Mutations in a nanobody directed at an Ensifer nodulation protein

An aspartate set among leucines, on a helical surface rich in glutamate, marked the site examined on the nodulation protein from Ensifer. The binder was a 124-residue nanobody (VHH).

Target sequence: METQSRGGLKNDGLQAALRRFPDKPLRIRQLMLGSESFRGLCEDLALAERALATIDTFEADVREERRREFEELIVSLADELNQFLT

Starting nanobody: QVQLQESGGGLVQAGGSLRLSCATSTHGFRGLNSAWFRQAPGKEREFVAVLNRIDDTTDYANSVKNRFTISRDNAKNTVYLQMNSLKPEDTAVYYCAAPGSSRDSRDLGSYSNWGQGTQVTVSS

Predicted structure:
């Protein structure tokens, strides 16, 4: 049966959450199974982190502003995830 | 934590224009998606428009496509909805919502915070 291939192997959101909150792996896995909102926030965290990691793909004259913007988004998203975990 | 404040609603004749604003009270939080929804009397709240802050992509309900434009101004922490060619069917309370996840960006449940709403009334 091959119904779980793509989602299970490409789990950037799960890995982003585990990196950020390494003390709570069981709770993170429970929320990934049971909460669409949590999954969405984790995916958004992964997207924001990837955007920051590839900041050099932005034009030089906007790069610093976009970097600050992505850093603020990451802090925001991490704060929302923390509310789920506490 | 995030506080959203809509403004710009009012009474306008069919064919007219209005620009709605949604301001946040914090500079450190901008959300991944910002969206507008609306609710006409007797109807469910429905999706109008969404802006993704990572890639600046937008999406619109079919009923408003080519008439409404969502945009943002990072310096003011403000998201706008420009509404042109207004019709009586656009009469509703308009709500801004943020933050929303990039998954299911049209879904009410993907947004954690909502403004109080601003009334738009389009007379014929």
């Amino acid at each position: 049966m091959e119904t779980q291939s793509r989602g299970g192997l490409k789990n950037d959101g799960l890995q982003a959450a585990l990196r950020r909150f390494p003390d709570k792996p069981l709770r993170i896995r429970q929320l990934m199974l049971g909460s669409e909102s949590f999954r969405g926030l984790c995916e958004d965290l992964a997207l924001a982190e990837r955007a920051l990691a590839t900041i050099d793909t932005f034009e030089a004259d906007v790069r610093e502003e976009r970097r600050r913007e992505f850093e603020e988004l990451i802090v925001s998203l991490a704060d929302e995830l923390n509310q789920f975990l506490t | 934590q995030v506080q959203l404040q809509e403004s710009g609603g009012g009474l306008v004749q069919a064919g007219g224009s209005l620009r709605l604003s949604c301001a946040t009270s914090t500079h450190g939080f901008r959300g991944l998606n910002s969206a507008w929804f609306r609710q006409a009397p007797g109807k469910e709240r429905e999706f109008v428009a969404v802006l993704n802050r990572i890639d600046d992509t937008t999406d619109y309900a079919n009923s408003v496509k080519n008439r409404f434009t969502i945009s943002r101004d990072n310096a003011k922490n403000t998201v706008y909805l420009q509404m042109n060619s207004l019709k009586p069917e656009d009469t509703a309370v308009y709500y801004c919502a943020a933050p929303g996840s990039s998954r299911d960006s049209r879904d009410l449940g993907s947004y954690s915070n909502w403004g109080q709403g601003t009334q738009v009334t389009v007379s014929s």

All structures and changes in binding were computed, and none was measured. Residues were numbered sequentially along each chain, not by an antibody scheme. Each mutant was built from and compared with the reference, the best design up to that point. Mutations were always in the binder. The starting nanobody could not be placed reliably on the target.

(1) The model suggested that Ile54 to Tyr in CDR2, with Ser112 to Phe in CDR3, left affinity lower than before. Both added aromatic bulk, but without a reliable pose no contact could explain the loss.

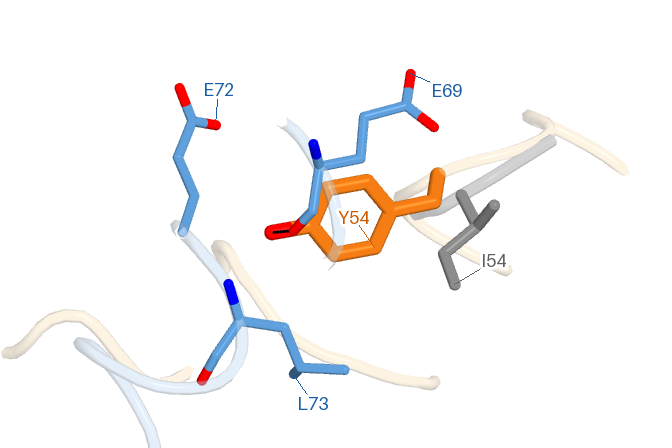
Ile54 to Tyr near target Glu69, Glu72 and Leu73, with the old binder overlaid on the new pose; close-ups show old side chains gray, new ones orange and target residues blue. Here and below, any dashes link polar atoms that lie close in one sampled model; the description keeps to bonds found in a majority of the models.

(2) When Arg53 to Ser in CDR2 and Ser101 to Leu in CDR3 were introduced, predicted binding declined. The pair removed a positive charge and added a hydrophobic group, and placement remained uncertain.

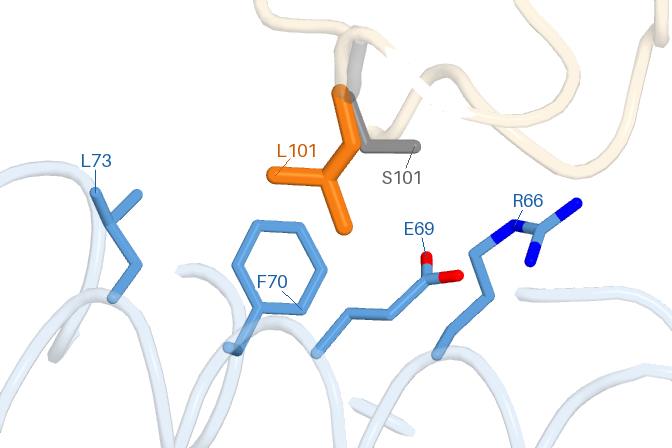
Ser101 to Leu near target Arg66, Glu69, Phe70 and Leu73, with the old binder overlaid on the new pose.

(3) With Ile54 to Leu, plus Asp104 to Ile and Gly109 to Ala in CDR3, modelled binding got worse. All three introduced aliphatic side chains, yet no defined interface emerged.

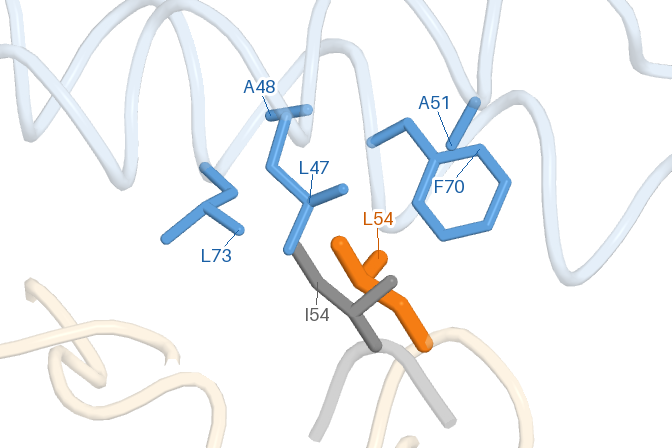
Ile54 to Leu near target Leu47, Ala48 and Phe70.

(4) The mutant carrying Ile54 to Gln and Ser101 to Asn was expected to bind more weakly than the reference. The two polar amides yielded no dependable contacts to interpret.

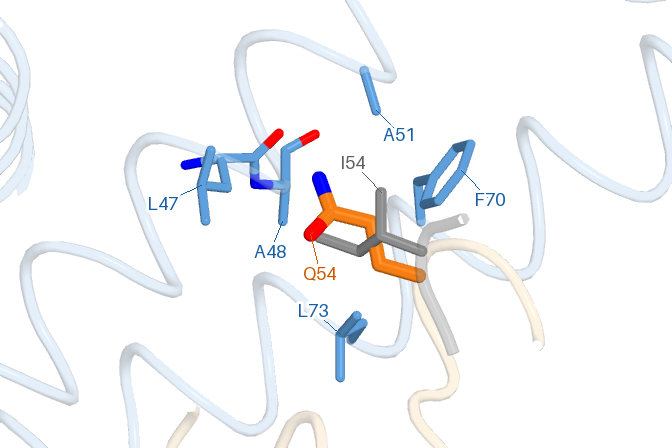
Ile54 to Gln near target Leu47, Ala48 and Phe70.

(5) Ile54 to Val with Ser101 to Asn was roughly neutral for predicted binding, and the reference was kept. The pose was still unresolved. However, this mutant differed from the preceding one only at position 54, suggesting that a branched hydrophobic residue suited it better than an amide.

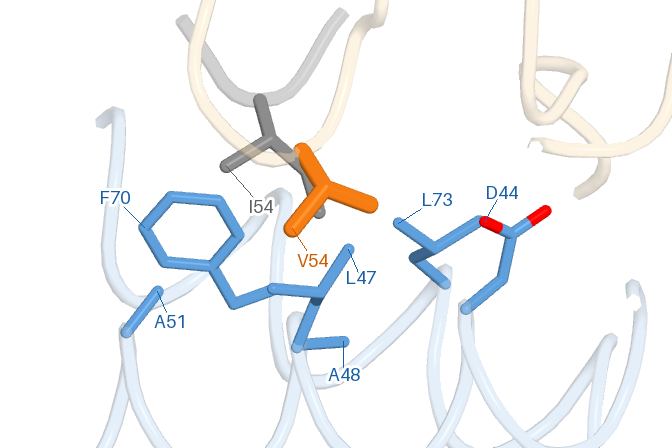
Ile54 to Val near target Asp44, Leu47 and Ala48.

(6) The model suggested that Leu32 to Met in CDR1, with Arg53 to Ser, lowered affinity. Removal of this arginine had again accompanied a decline, though no reliable structure showed why.

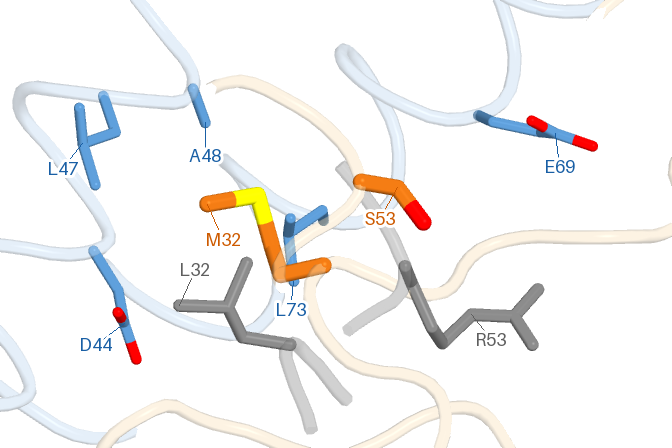
Leu32 to Met and Arg53 to Ser near target Asp44, Leu47 and Glu69.

(7) When Asp55 to Leu in CDR2 and Ser101 to Tyr were introduced, predicted binding improved, and this mutant became the reference. A defined pose appeared, with Tyr101 resting against target Ser37, Gly40 and Leu41. Leu55 made no consistent contact. A flat ring plausibly suited the shallow surface around a glycine, although removing an acid near an acidic target may also have helped.

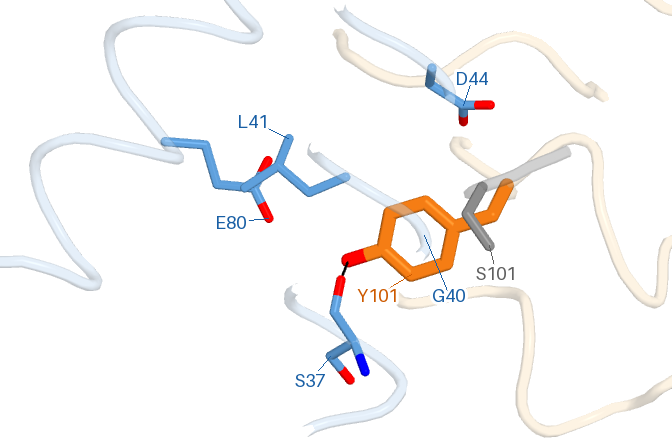
Ser101 to Tyr near target Ser37, Gly40 and Leu41.

(8) With Asp56 to Tyr, Tyr101 to Val and Ser102 to Arg, modelled binding got worse and the pose became uncertain. In the reference, Asp56 had formed a salt bridge with target Arg66, and Ser102 had hydrogen-bonded to target Asp44, including through the backbone. Disturbing these contacts or losing the Tyr101 ring could each have contributed.

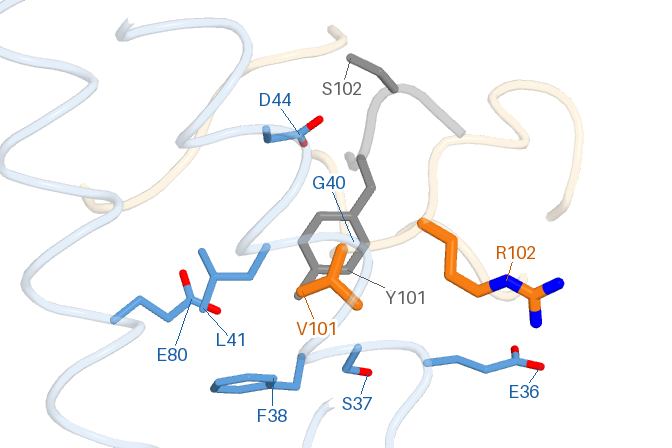
Tyr101 to Val and Ser102 to Arg, overlaid on the earlier pose, near target Ser37, Leu41 and Asp44.

(9) The mutant with Arg53 to Ser and Gly100 to Pro was expected to bind more weakly, and it could not be placed reliably. Arg53 had made a salt bridge with target Glu69 and a backbone hydrogen bond to target Arg66, while Gly100 had only grazed target Asp44. Serine could not supply the charge, and proline may have constrained CDR3.

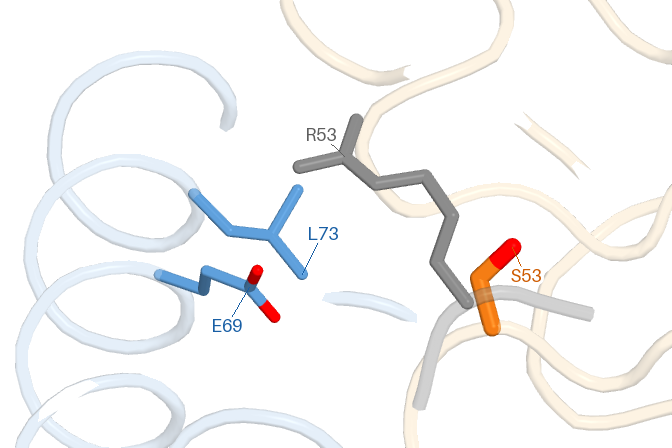
Arg53 to Ser near target Glu69 and Leu73.

(10) Gly31 to Ala, Asp56 to Asn and Arg103 to Tyr were together unfavorable for predicted binding, leaving no clear pose. Gly31, in CDR1, had lightly touched target Asp44, Leu73 and Leu77. The other two mutations removed salt bridges to target Arg66 and Glu43, although Arg103 had also sat near the like-charged target Arg39. The effects could not be separated.

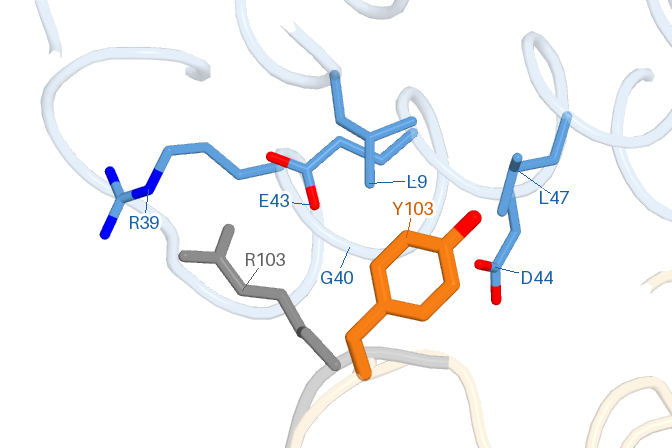
Arg103 to Tyr, overlaid on the earlier pose, near target Arg39 and Glu43.

(11) The model suggested that Phe29 to Met and Leu32 to Trp, both in CDR1, raised affinity, and both were retained. Leu32 had lain against target Asp44, Leu47 and Leu73. Trp32 instead hydrogen-bonded to Asp44 and covered Leu73 and Leu77, a plausible fit for a large ring bearing a donor. Position 29 lost its backbone bond to target Ser76.

Elsewhere, Ile54 exchanged target Phe70 for Asp44, and Leu55 reached target Leu47. Arg53 approached the like-charged target Arg66, and framework Arg72 lost a salt bridge to target Glu69.

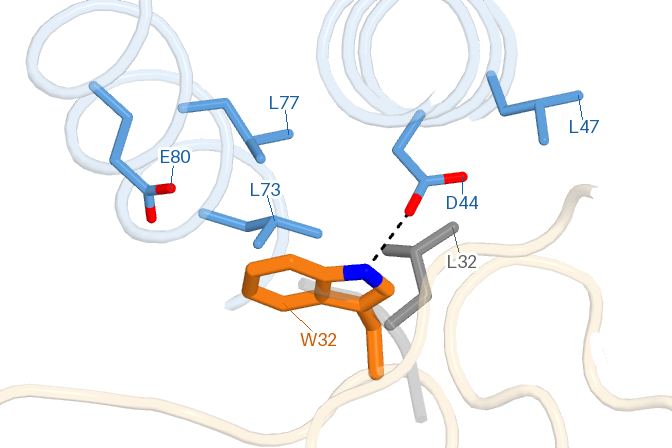
Leu32 to Trp near target Asp44, Leu73 and Leu77.

(12) When Trp32 to Val and Gly100 to Lys were introduced, predicted binding declined sharply and the pose was no longer dependable. Valine lacked the ring's reach and hydrogen bond, while lysine added bulk where glycine had brushed target Asp44. Neither mutation could be blamed alone.

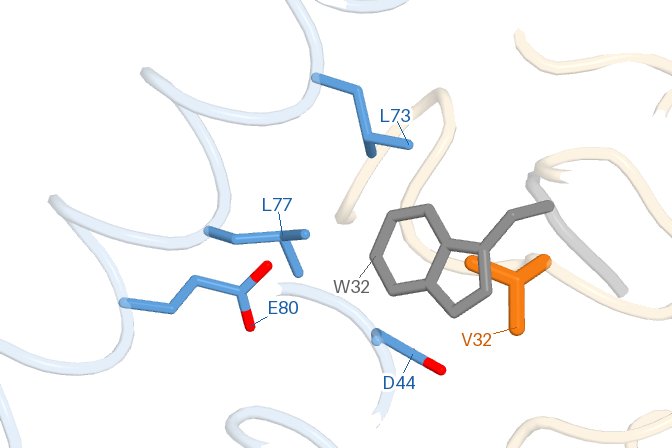
Trp32 to Val near target Asp44, Leu73 and Leu77.

(13) With Trp32 to Val, Asp104 to Lys and Ser105 to Pro, modelled binding got better, giving a new reference. Asp104 had sat near the like-charged target Glu36, whereas Lys104 lay against it in a salt bridge, so repulsion had presumably become attraction. Val32 touched only target Asp44, showing that tryptophan was dispensable here. Position 105 made no lasting contact before or after.

Ile54 gained target Ala48, and Tyr101 hydrogen-bonded to target Glu80. Both the Asp56 salt bridge and the like-charge approach of Arg53 to target Arg66 disappeared.

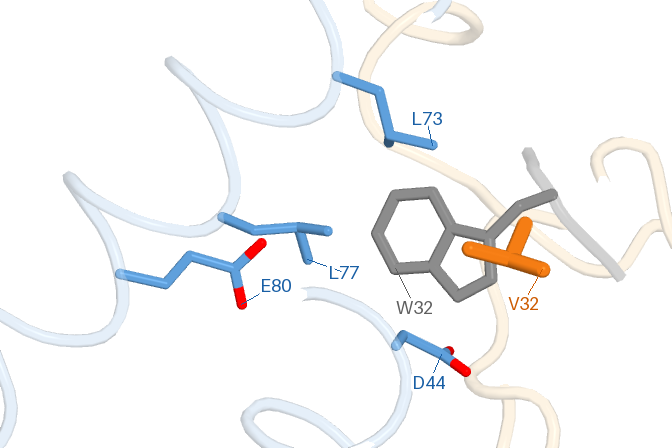
Trp32 to Val near target Asp44, Leu73, Leu77 and Glu80.

(14) The mutant with Pro99 to Gln and Gly100 to Lys was expected to bind more strongly and was carried forward. Position 99 had no regular contact in either form. Lys100 replaced glycine's slight contact with target Asp44 with packing and a salt bridge at target Glu80. Val32 reached target Leu77, while Tyr101 lost target Gly40 and traded its Glu80 hydrogen bond for packing. Arg103 was no longer near target Arg39.

Val32 and Lys100 had fared badly together in mutant 12, so their value apparently depended on the residues at 99, 104 or 105.

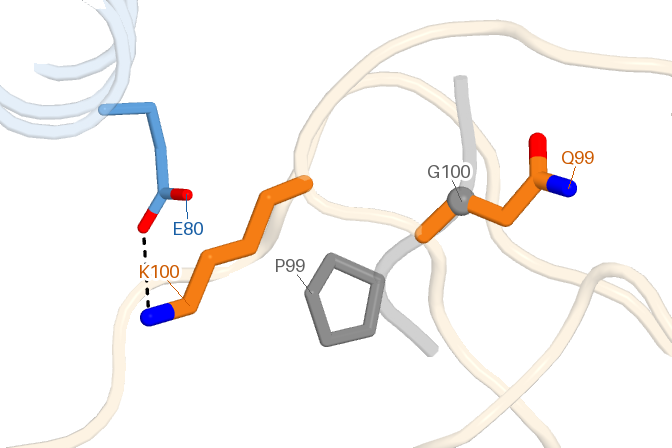
Gly100 to Lys and Pro99 to Gln near target Glu80, with the old binder overlaid on the new pose.

(15) His27 to Lys, Thr57 to Ser and Arg103 to Leu were together favorable for predicted binding, and all were retained. Arg103 had by then only skimmed target Ser37, whereas Leu103 settled against target Glu36 and Ser37, perhaps offering a closer fit. Lys27 in CDR1 gained a faint contact with target Glu72, position 57 in CDR2 still made no stable contact, and Leu55 lost target Leu47.

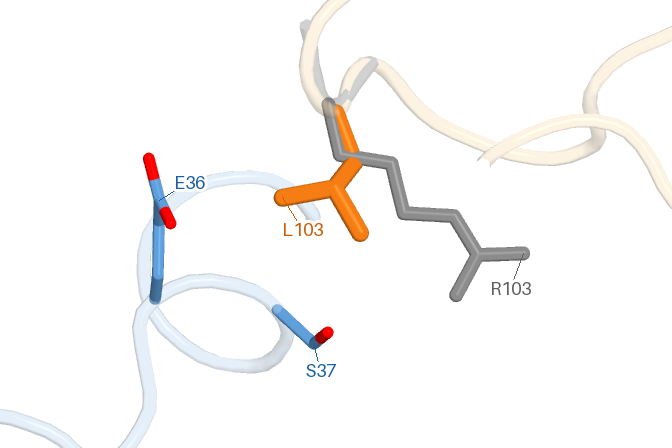
Arg103 to Leu near target Glu36 and Ser37.

(16) The model suggested that Arg53 to Tyr, Ser102 to Ala and Leu103 to Ser left affinity far lower, with no trustworthy pose. The mutations removed the charge paired with target Glu69, the hydroxyl beside target Asp44 and the bulk against target Glu36 and Ser37. These losses probably compounded one another.

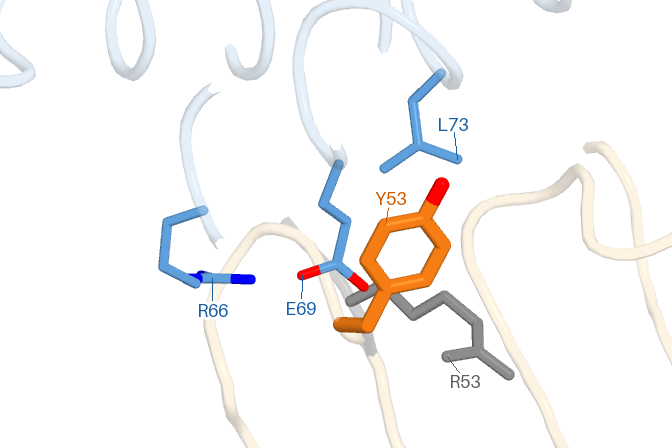
Arg53 to Tyr, overlaid on the earlier pose, near target Arg66, Glu69 and Leu73.

Mutant 15 was the best design overall, with a confidently modelled interface and far better predicted binding than the start.

Final nanobody: QVQLQESGGGLVQAGGSLRLSCATSTKGMRGVNSAWFRQAPGKEREFVAVLNRILDSTDYANSVKNRFTISRDNAKNTVYLQMNSLKPEDTAVYYCAAQKYSLKPRDLGSYSNWGQGTQVTVSS

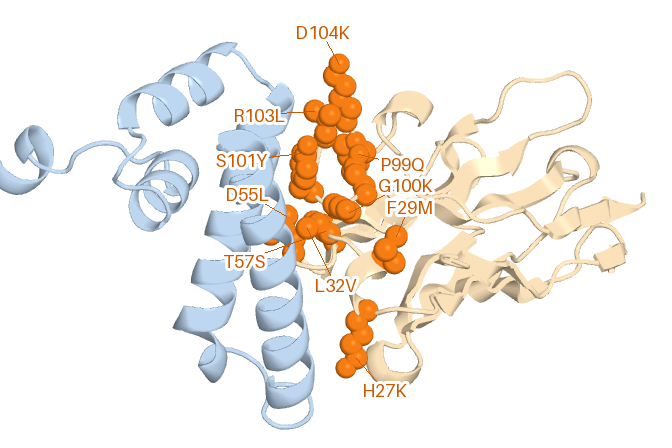
The final complex, with the target pale blue, the binder pale orange and side chains differing from the start as orange spheres.

The predictions favored positive charges facing the target's glutamates: Lys100 at Glu80, Lys104 at Glu36, Arg30 at Glu72, and Arg53 and Arg72 at Glu69. Framework Asn74 added hydrogen bonds to target Glu65 and Glu69, although binder Arg72 remained near target Arg66. Target Asp44 was served by hydrogen bonds from the small, polar Ser102.

Around these polar contacts, the models favored an aromatic ring at binder position 101, against target Ser37, Leu41 and Glu80, and hydrophobic side chains at 32, 54 and 103. Val32 met target Asp44 and Leu77, Ile54 met Asp44, Leu47 and Ala48, and Leu103 met Glu36 and Ser37.

The predictions argued against an acid facing target Glu36, a polar amide at binder position 54, and replacement of Arg53, Tyr101 or Ser102. Because every mutant combined several mutations, these preferences were inferences that could depend on neighboring residues.